Student: The target is a bacterial STAS/SEC14 domain-containing protein, or possibly one domain of it. Where does the binder sit?

Tutor: On a mostly helical surface that mixes charged and hydrophobic side chains, beside a loop near the target's C-terminus. Nothing here is measured experimentally: structures and binding effects alike are computed predictions.

Student: The target sequence is: MTTVRVETEISFDKLLKAVEQLSQNDLEQLMNQVLALQARHKAPSLPKDESDLMLKISQGLPSETRKRLGKLVARRQEEKLTPEEHQELLRLTDLLEKSDAERMKHISELARIRGVSIEVLMEELGISQCAHA

The starting binder, a nanobody, is: EVQLVESGGGLVQAGGFLRLSCELRGSTVDKYSMAWFRQAPGKEREFVAGMNPYGGTAEFVKGRFTISRDNAKSTVYLQMSSLKPEDTAIYFCARGTKGWLGGGPDYYPYWGRGTQVTVSS

Computed backbone of the complex, before any changes:
């Protein structure tokens, strides 16, 4: 599909109302992108190792990969999964688990540097509570 | 292969109590994010409660639902109190990854088949 760029002004209130319409999956993705923006904005005022860790923590699986995984999970629950899709599901599940393990390594290291527990750091970063939607 | 088996659903009167159980087979519960979701007819699954291995918990239902776990039995619980007809839904248990507590269903590769909770007025 060809895209067309249209410039428009939107108030912050309209932006918030639009955000309220997002699915929980999309809200999670938005929160990760906000974390990445904050990491970039704070990088000049943070020690280099901390800013590097914050950027790494904000990264995750591409959204298309997560959406594909979600579709395969749903198809498995409907008992419609082909053998090929089953192998794809296993591969994508492994990728998700590896990606999360890397994020948790970075979170653990940042917590150590800041002298706080992992739980406290996740609360400070706003990433322990995706359930706020 | 990891299997999640929910139980404890049923019919209950408004204001009542119910405890749902989720037994994990082929997995432990203590090192993974665990969550309960619910789905009413015609609606998308919504996050109800979750916990991560670091002591963090989250509840969406204003303090009426409490998640807990029994590591020895590889079981996660959802204690439901002050039930309302609007809580009527199929409740699903899900296992995520090794520490990330997410409210989005796409972050959970493992799901149970669900257990029905019906709250009569």

Numbering runs sequentially along each chain, with no antibody scheme, and all edits are in the binder. Trial 1 is p.Arg95Thr, in CDR3, where the arginine forms a salt bridge with target Glu97. What happens?

Tutor: Computed binding goes down sharply, and no reliable pose emerges. Threonine is short and uncharged, so it probably cannot replace that link in this arrangement. The starting design remains the running best.

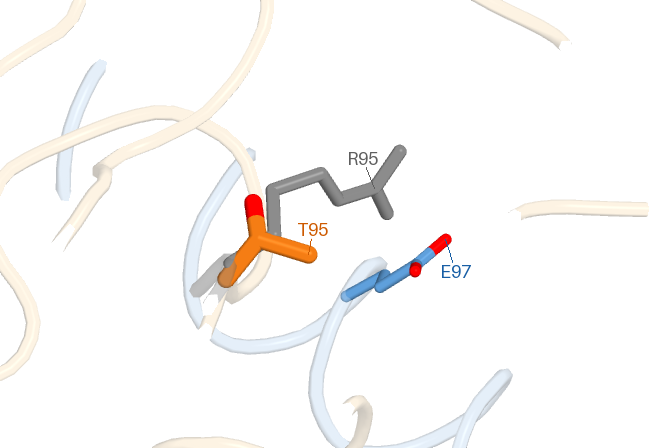
The p.Arg95Thr variant is overlaid on the earlier pose near Glu97, with the old side chain gray, the new one orange and target residues blue. These views use one predicted model apiece and draw its polar contacts as dashes; the text goes by what most predictions agree on, which may be fewer bonds.

Student: Trial 2 is p.Gly103Asp. This CDR3 glycine makes a backbone hydrogen bond to target Glu28. How does it fare?

Tutor: It is predicted to be damaging and is dropped. The binder's placement becomes uncertain. Any side chain may restrict the loop here, and an acidic one could also repel the target's glutamate.

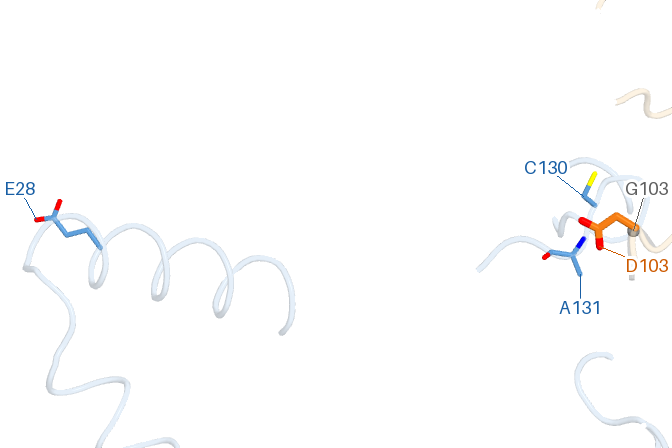
The p.Gly103Asp edit is shown with target Glu28, Cys130 and Ala131.

Student: Trial 3 is p.Gly56Tyr + p.Asp106Glu. In CDR2, Gly56 only grazes target Glu119, while Asp106 in CDR3 packs against target Asn25 and hydrogen bonds to it. What follows?

Tutor: The pair is predicted to stabilize the complex and becomes the running best. The pose shifts: Tyr56 lies against target Met122 and Glu123, Glu106 against target Arg66, and binder Trp100 gains packing on target Asp100. Binder Phe47 loses its backbone hydrogen bond to target Gln24, and binder Tyr107 leaves target Glu28. Even the binder's Arg95 salt bridge goes, so this pose can do without it. The new ring plausibly covers surface that glycine could not, but this trial cannot divide the credit.

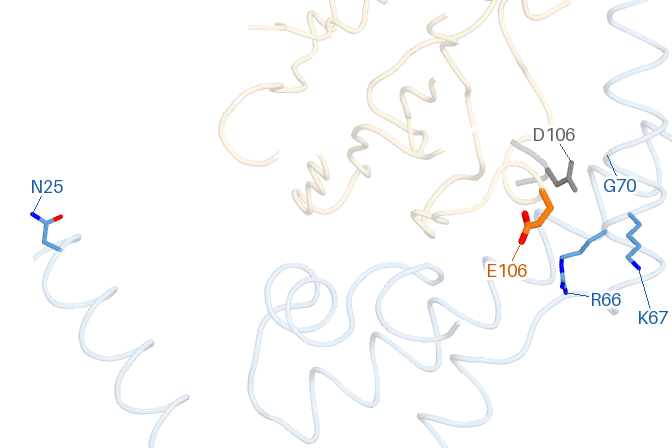
The p.Asp106Glu edit is shown with target Asn25, Arg66, Lys67 and Gly70.

Student: What about trial 4, p.Tyr32Lys + p.Tyr54Trp? Tyr32 in CDR1 has only a glancing contact with target Glu97, and Tyr54 in CDR2 rests on target Met104 and Ile118.

Tutor: Together they are predicted to be severely damaging, and neither is kept. There is no dependable pose to inspect. Tryptophan may be too bulky for that patch, or lysine may disturb CDR1.

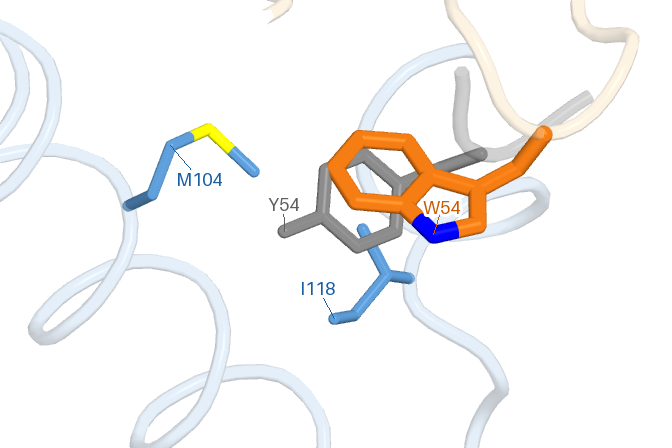
The p.Tyr54Trp edit is overlaid on the earlier pose beside target Met104 and Ile118.

Student: Trial 5 is p.Tyr110Glu, at a CDR3 tyrosine that now leans on target Arg76. What is the prediction?

Tutor: It is predicted to destabilize the complex greatly, leaving no convincing pose, so Tyr110 stays. A glutamate might seem a natural partner for arginine, but the ring may matter more, either for packing or for supporting the loop.

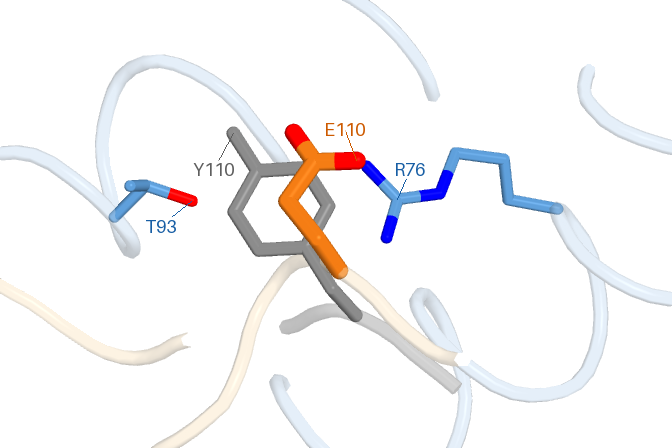
The p.Tyr110Glu edit is shown with target Arg76 and Thr93.

Student: Trial 6 is p.Tyr107Asp, also in CDR3. In the running best, this tyrosine packs against target Ser128. How does that go?

Tutor: Computed binding goes up, making this the running best. Asp107 forms a salt bridge with target Arg66. Binder Tyr56 also gains packing on target Glu119, and binder Trp100 on target Met104. The charge pair probably helps secure CDR3 and may let the other side chains settle closer.

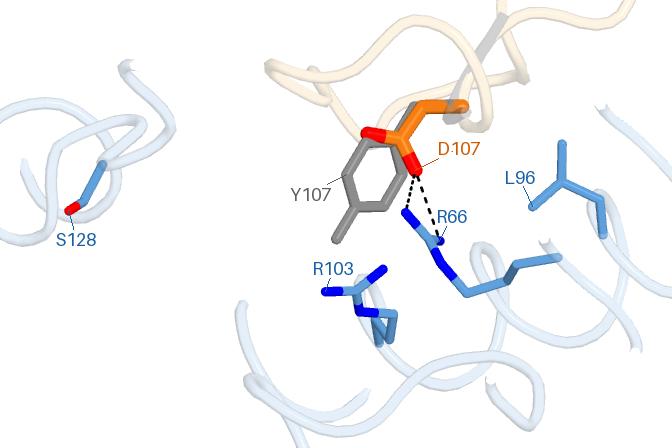
The p.Tyr107Asp edit is shown with target Arg66, Leu96, Arg103 and Ser128.

Student: Trial 7 is p.Thr57Tyr + p.Asp107Gly. Thr57 in CDR2 just brushes target Glu123, and Asp107 holds the bridge to target Arg66. What results?

Tutor: A steep fall in computed binding, with no trustworthy pose, so both edits are discarded. Losing the salt bridge is a plausible cause, though the larger residue at binder position 57 could contribute.

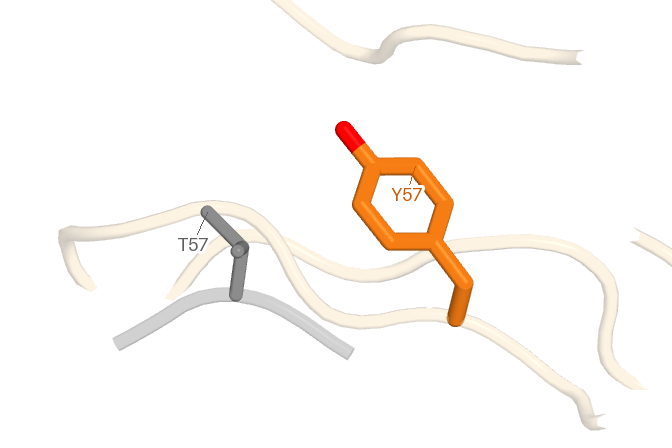
The p.Thr57Tyr edit is overlaid on the earlier pose, with no target residue near enough to draw.

Student: In trial 8, p.Gly99Lys replaces a CDR3 glycine that lightly touches target Met104 and Met122. What does that do?

Tutor: It is predicted to be very damaging and is not carried forward. The complex has no well-defined arrangement. A long, charged side chain may find little room by those methionines, or the loop may need glycine's flexibility beside binder Trp100.

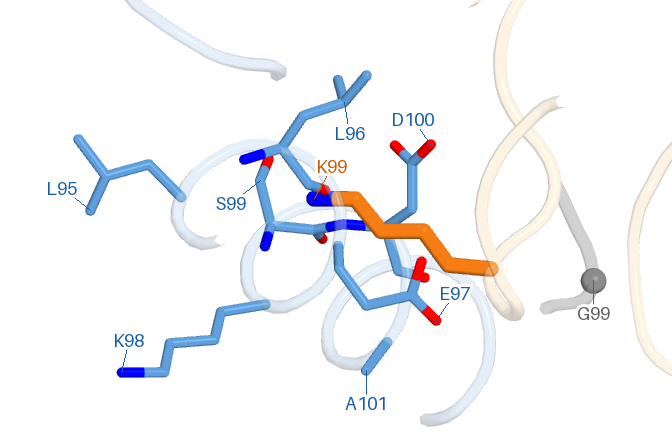
The p.Gly99Lys variant is overlaid on the earlier pose beside target residues Leu95 through Ala101.

Student: Trial 9 is p.Tyr56Lys. The tyrosine packs on target Glu119, Met122 and Glu123. How does lysine compare?

Tutor: Computed binding goes down heavily, the pose becomes unreliable, and Tyr56 is retained. Despite the target's nearby glutamates, a positive charge apparently cannot replace a broad ring lying across the methionine and its neighbors.

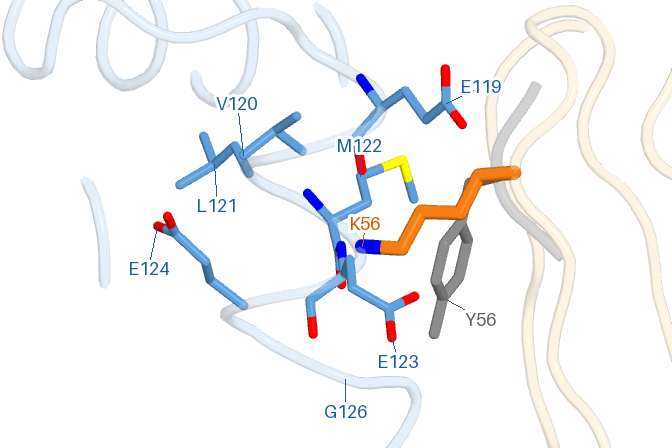
The p.Tyr56Lys variant is overlaid on the earlier pose near target Glu119, Met122 and Glu123.

Student: Trial 10 is p.Tyr54Leu, at the tyrosine resting on target Met104 and Ile118. What comes of it?

Tutor: The edit is predicted to destabilize the complex strongly, so it is set aside. No credible pose remains. Leucine is hydrophobic like that patch, which suggests that tyrosine's shape, reach or hydroxyl matters as well.

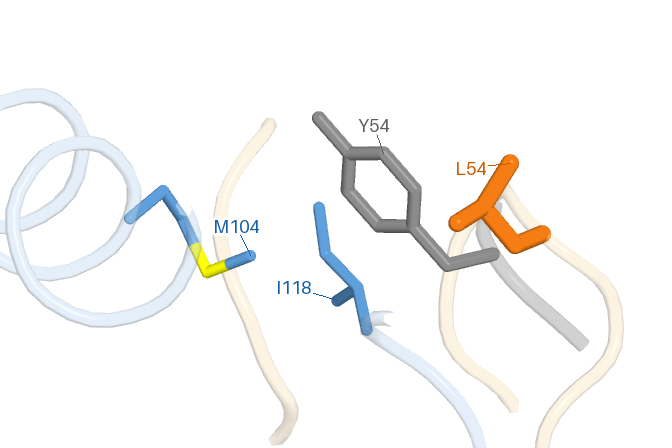
The p.Tyr54Leu variant is overlaid on the earlier pose beside target Met104 and Ile118.

Student: Trial 11 is p.Gly55Lys, where the CDR2 glycine scarcely meets target Glu119. What is the effect?

Tutor: It is predicted to be tolerated, with essentially no change, and the running best stays as it is. Lys55 packs against target Glu119, but binder Tyr56 loses that contact and binder Trp100 loses its packing on target Ile57. The gain and losses may roughly cancel.

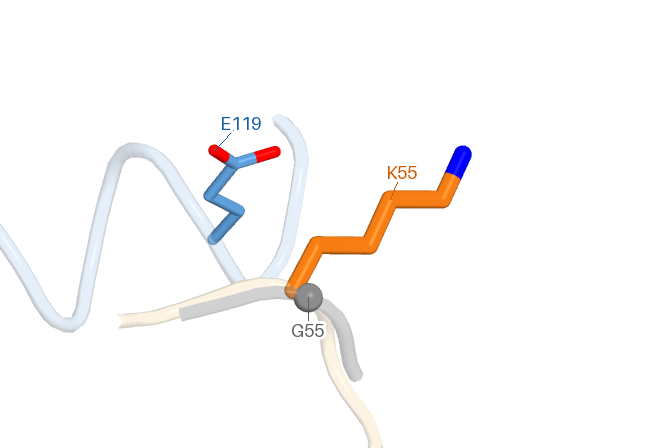
The p.Gly55Lys edit is shown with target Glu119.

Student: And trial 12, p.Gly104Tyr? This CDR3 glycine makes only faint contact with target Gln129.

Tutor: Computed binding goes down by a wide margin, and the glycine is kept. Without a reliable pose the reason is uncertain, but a large side chain could crowd the target's loop or distort the run of glycines in CDR3.

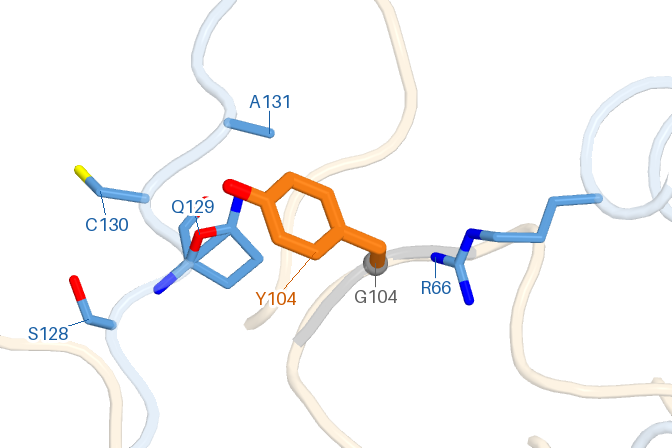
The p.Gly104Tyr variant is overlaid on the earlier pose near target Arg66 and Ser128 through Ala131.

Student: Trial 13 is p.Glu106Asn. The glutamate packs against target Arg66. How does it turn out?

Tutor: This edit is predicted to be advantageous and joins the running best. Asn106 packs on the same arginine, so the contacts do not explain the gain. Perhaps a shorter, neutral residue suits this spot when binder Asp107 already supplies the negative charge.

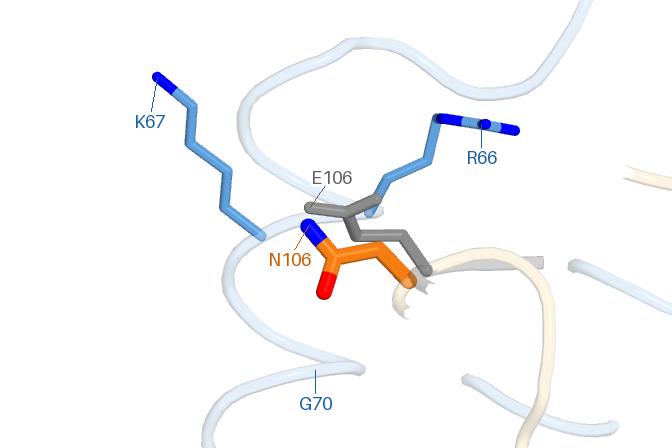
The p.Glu106Asn edit is shown with target Arg66, Lys67 and Gly70.

Student: Trial 14 is p.Asn52His, at a CDR2 asparagine that just reaches target Met122. What happens there?

Tutor: Histidine is predicted to be highly damaging, so Asn52 stays. The binder cannot be placed with confidence. The ring may be too large here, or the asparagine may help shape the loop carrying binder Tyr54 and Tyr56.

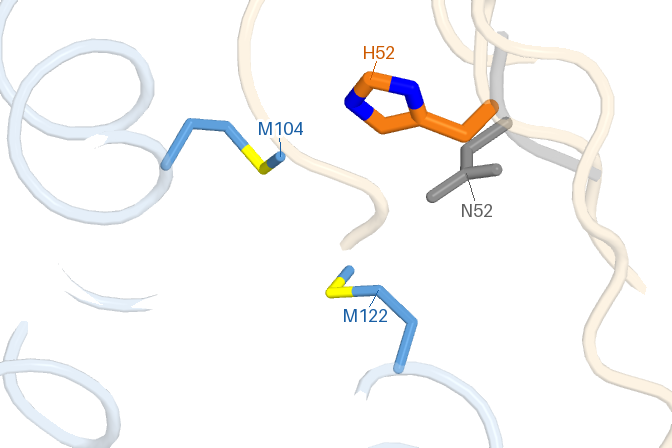
The p.Asn52His edit is shown with target Met104 and Met122.

Student: Trial 15 is p.Lys98Leu + p.Gly104Arg, both in CDR3. Lys98 skims target Glu97 and Met104, while Gly104 now has no persistent target contact. What is the outcome?

Tutor: The combination is predicted to destabilize the complex greatly and is dropped. Yet Arg104 forms a salt bridge with target Glu28 and a hydrogen bond to target His132, and binder Arg95 regains its bridge to target Glu97. Leu98 only grazes target Met104, and binder Asn106 comes off target Arg66. New polar contacts are no guarantee of improvement. As with tyrosine, bulk at binder position 104 may disturb the loop, but the leucine could also be responsible.

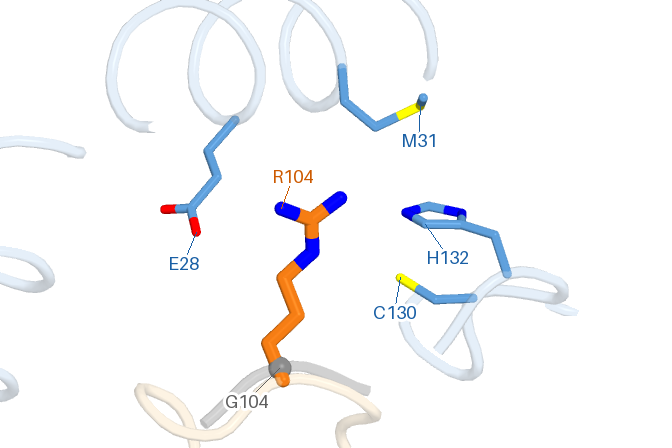
The p.Gly104Arg edit is shown with target Glu28, Met31, Cys130 and His132.

Student: Trial 16 is p.Tyr56Gly, restoring the original residue where tyrosine now packs on target Met122 and Glu123. What does that show?

Tutor: Computed binding goes down sharply, so the tyrosine stays. Gly56 has no lasting contact with the target, the pose shifts, and binder Trp100 loses its packing on target Met104. This isolates Tyr56's contribution in the running best and suggests that it helps position the whole binder.

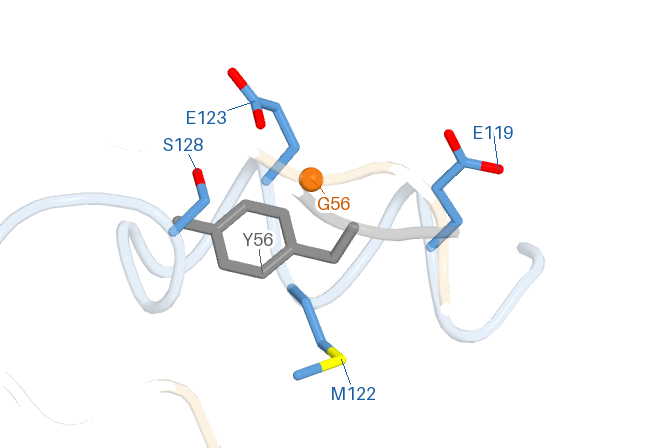
The p.Tyr56Gly edit is shown with target Glu119, Met122, Glu123 and Ser128.

Student: Trial 17 is p.Gly55Lys + p.Gly103Val. Gly55 lightly touches target Glu119, and Gly103 does the same with target Gln129 and Cys130. How do they fare?

Tutor: The pair is predicted to be damaging and is not kept. Lys55 packs on target Glu119, and Val103 on target Gln129. Lysine alone was neutral in an earlier background, so suspicion falls on valine, without proof. Like aspartate, it may restrict a backbone that favors glycine.

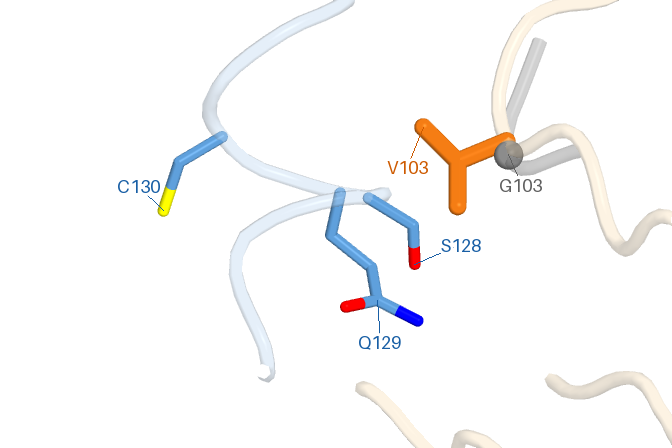
The p.Gly103Val edit is shown with target Ser128, Gln129 and Cys130.

Student: Trial 18 is p.Tyr54Asn, where the ring again lies on target Met104 and Ile118. What is predicted?

Tutor: Computed binding goes down, and Tyr54 is retained. Asn54 still packs on target Ile118 but loses target Met104, so tyrosine's ability to span both probably matters. The contacts do not explain why asparagine costs less than leucine did in an earlier background.

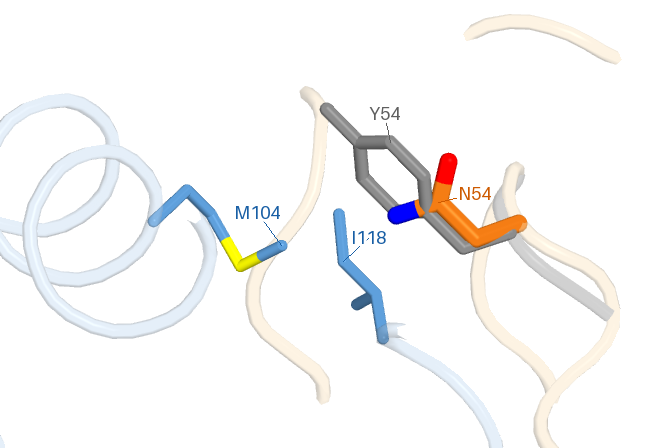
The p.Tyr54Asn edit is shown with target Met104 and Ile118.

Student: Which design is best overall?

Tutor: The one from trial 13, carrying p.Gly56Tyr + p.Asp106Asn + p.Tyr107Asp relative to the start. Its computed binding is far better than the starting design's, although its interface is predicted with only moderate confidence.

Its sequence is: EVQLVESGGGLVQAGGFLRLSCELRGSTVDKYSMAWFRQAPGKEREFVAGMNPYGYTAEFVKGRFTISRDNAKSTVYLQMSSLKPEDTAIYFCARGTKGWLGGGPNDYPYWGRGTQVTVSS

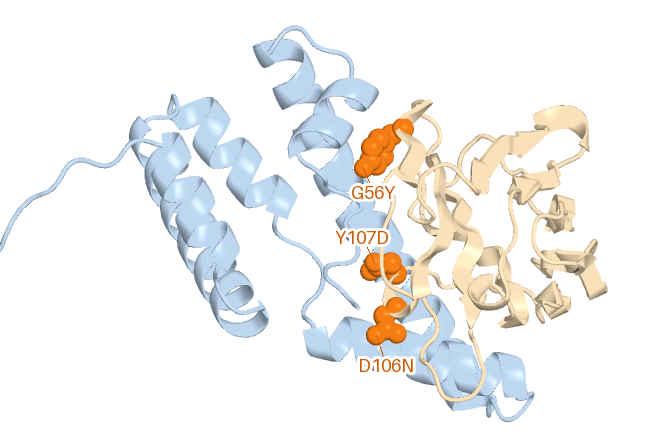
The whole final complex is shown with the target pale blue, the binder pale orange and the side chains that differ from the start as orange spheres.

Student: What does this target want from a binder?

Tutor: The predictions favor tyrosines in CDR2, with Tyr54 across target Met104 and Ile118, and Tyr56 on target Met122 and Glu123. At target Arg66, they favor an acidic Asp107 beside a small, neutral Asn106.

Other modelled contacts are never tested by an edit. Binder Trp100 lies against target Ile57, Asp100, Arg103, Met104 and Ile107. Binder Thr97 packs along target Leu96 and Glu97 and hydrogen bonds to target Asp100, while binder Pro109 covers target Thr93 and Leu96. From the framework, Phe60 meets target Cys130, Trp111 meets target Val73, and the Gly112 backbone hydrogen bonds to target Gln77.

The predictions also favor keeping binder Asn52, Arg95 and Tyr110, and leaving Gly99, Gly103 and Gly104 without side chains. They argue against replacing the CDR2 tyrosines, and against adding a charge merely because the opposite charge lies nearby on the target.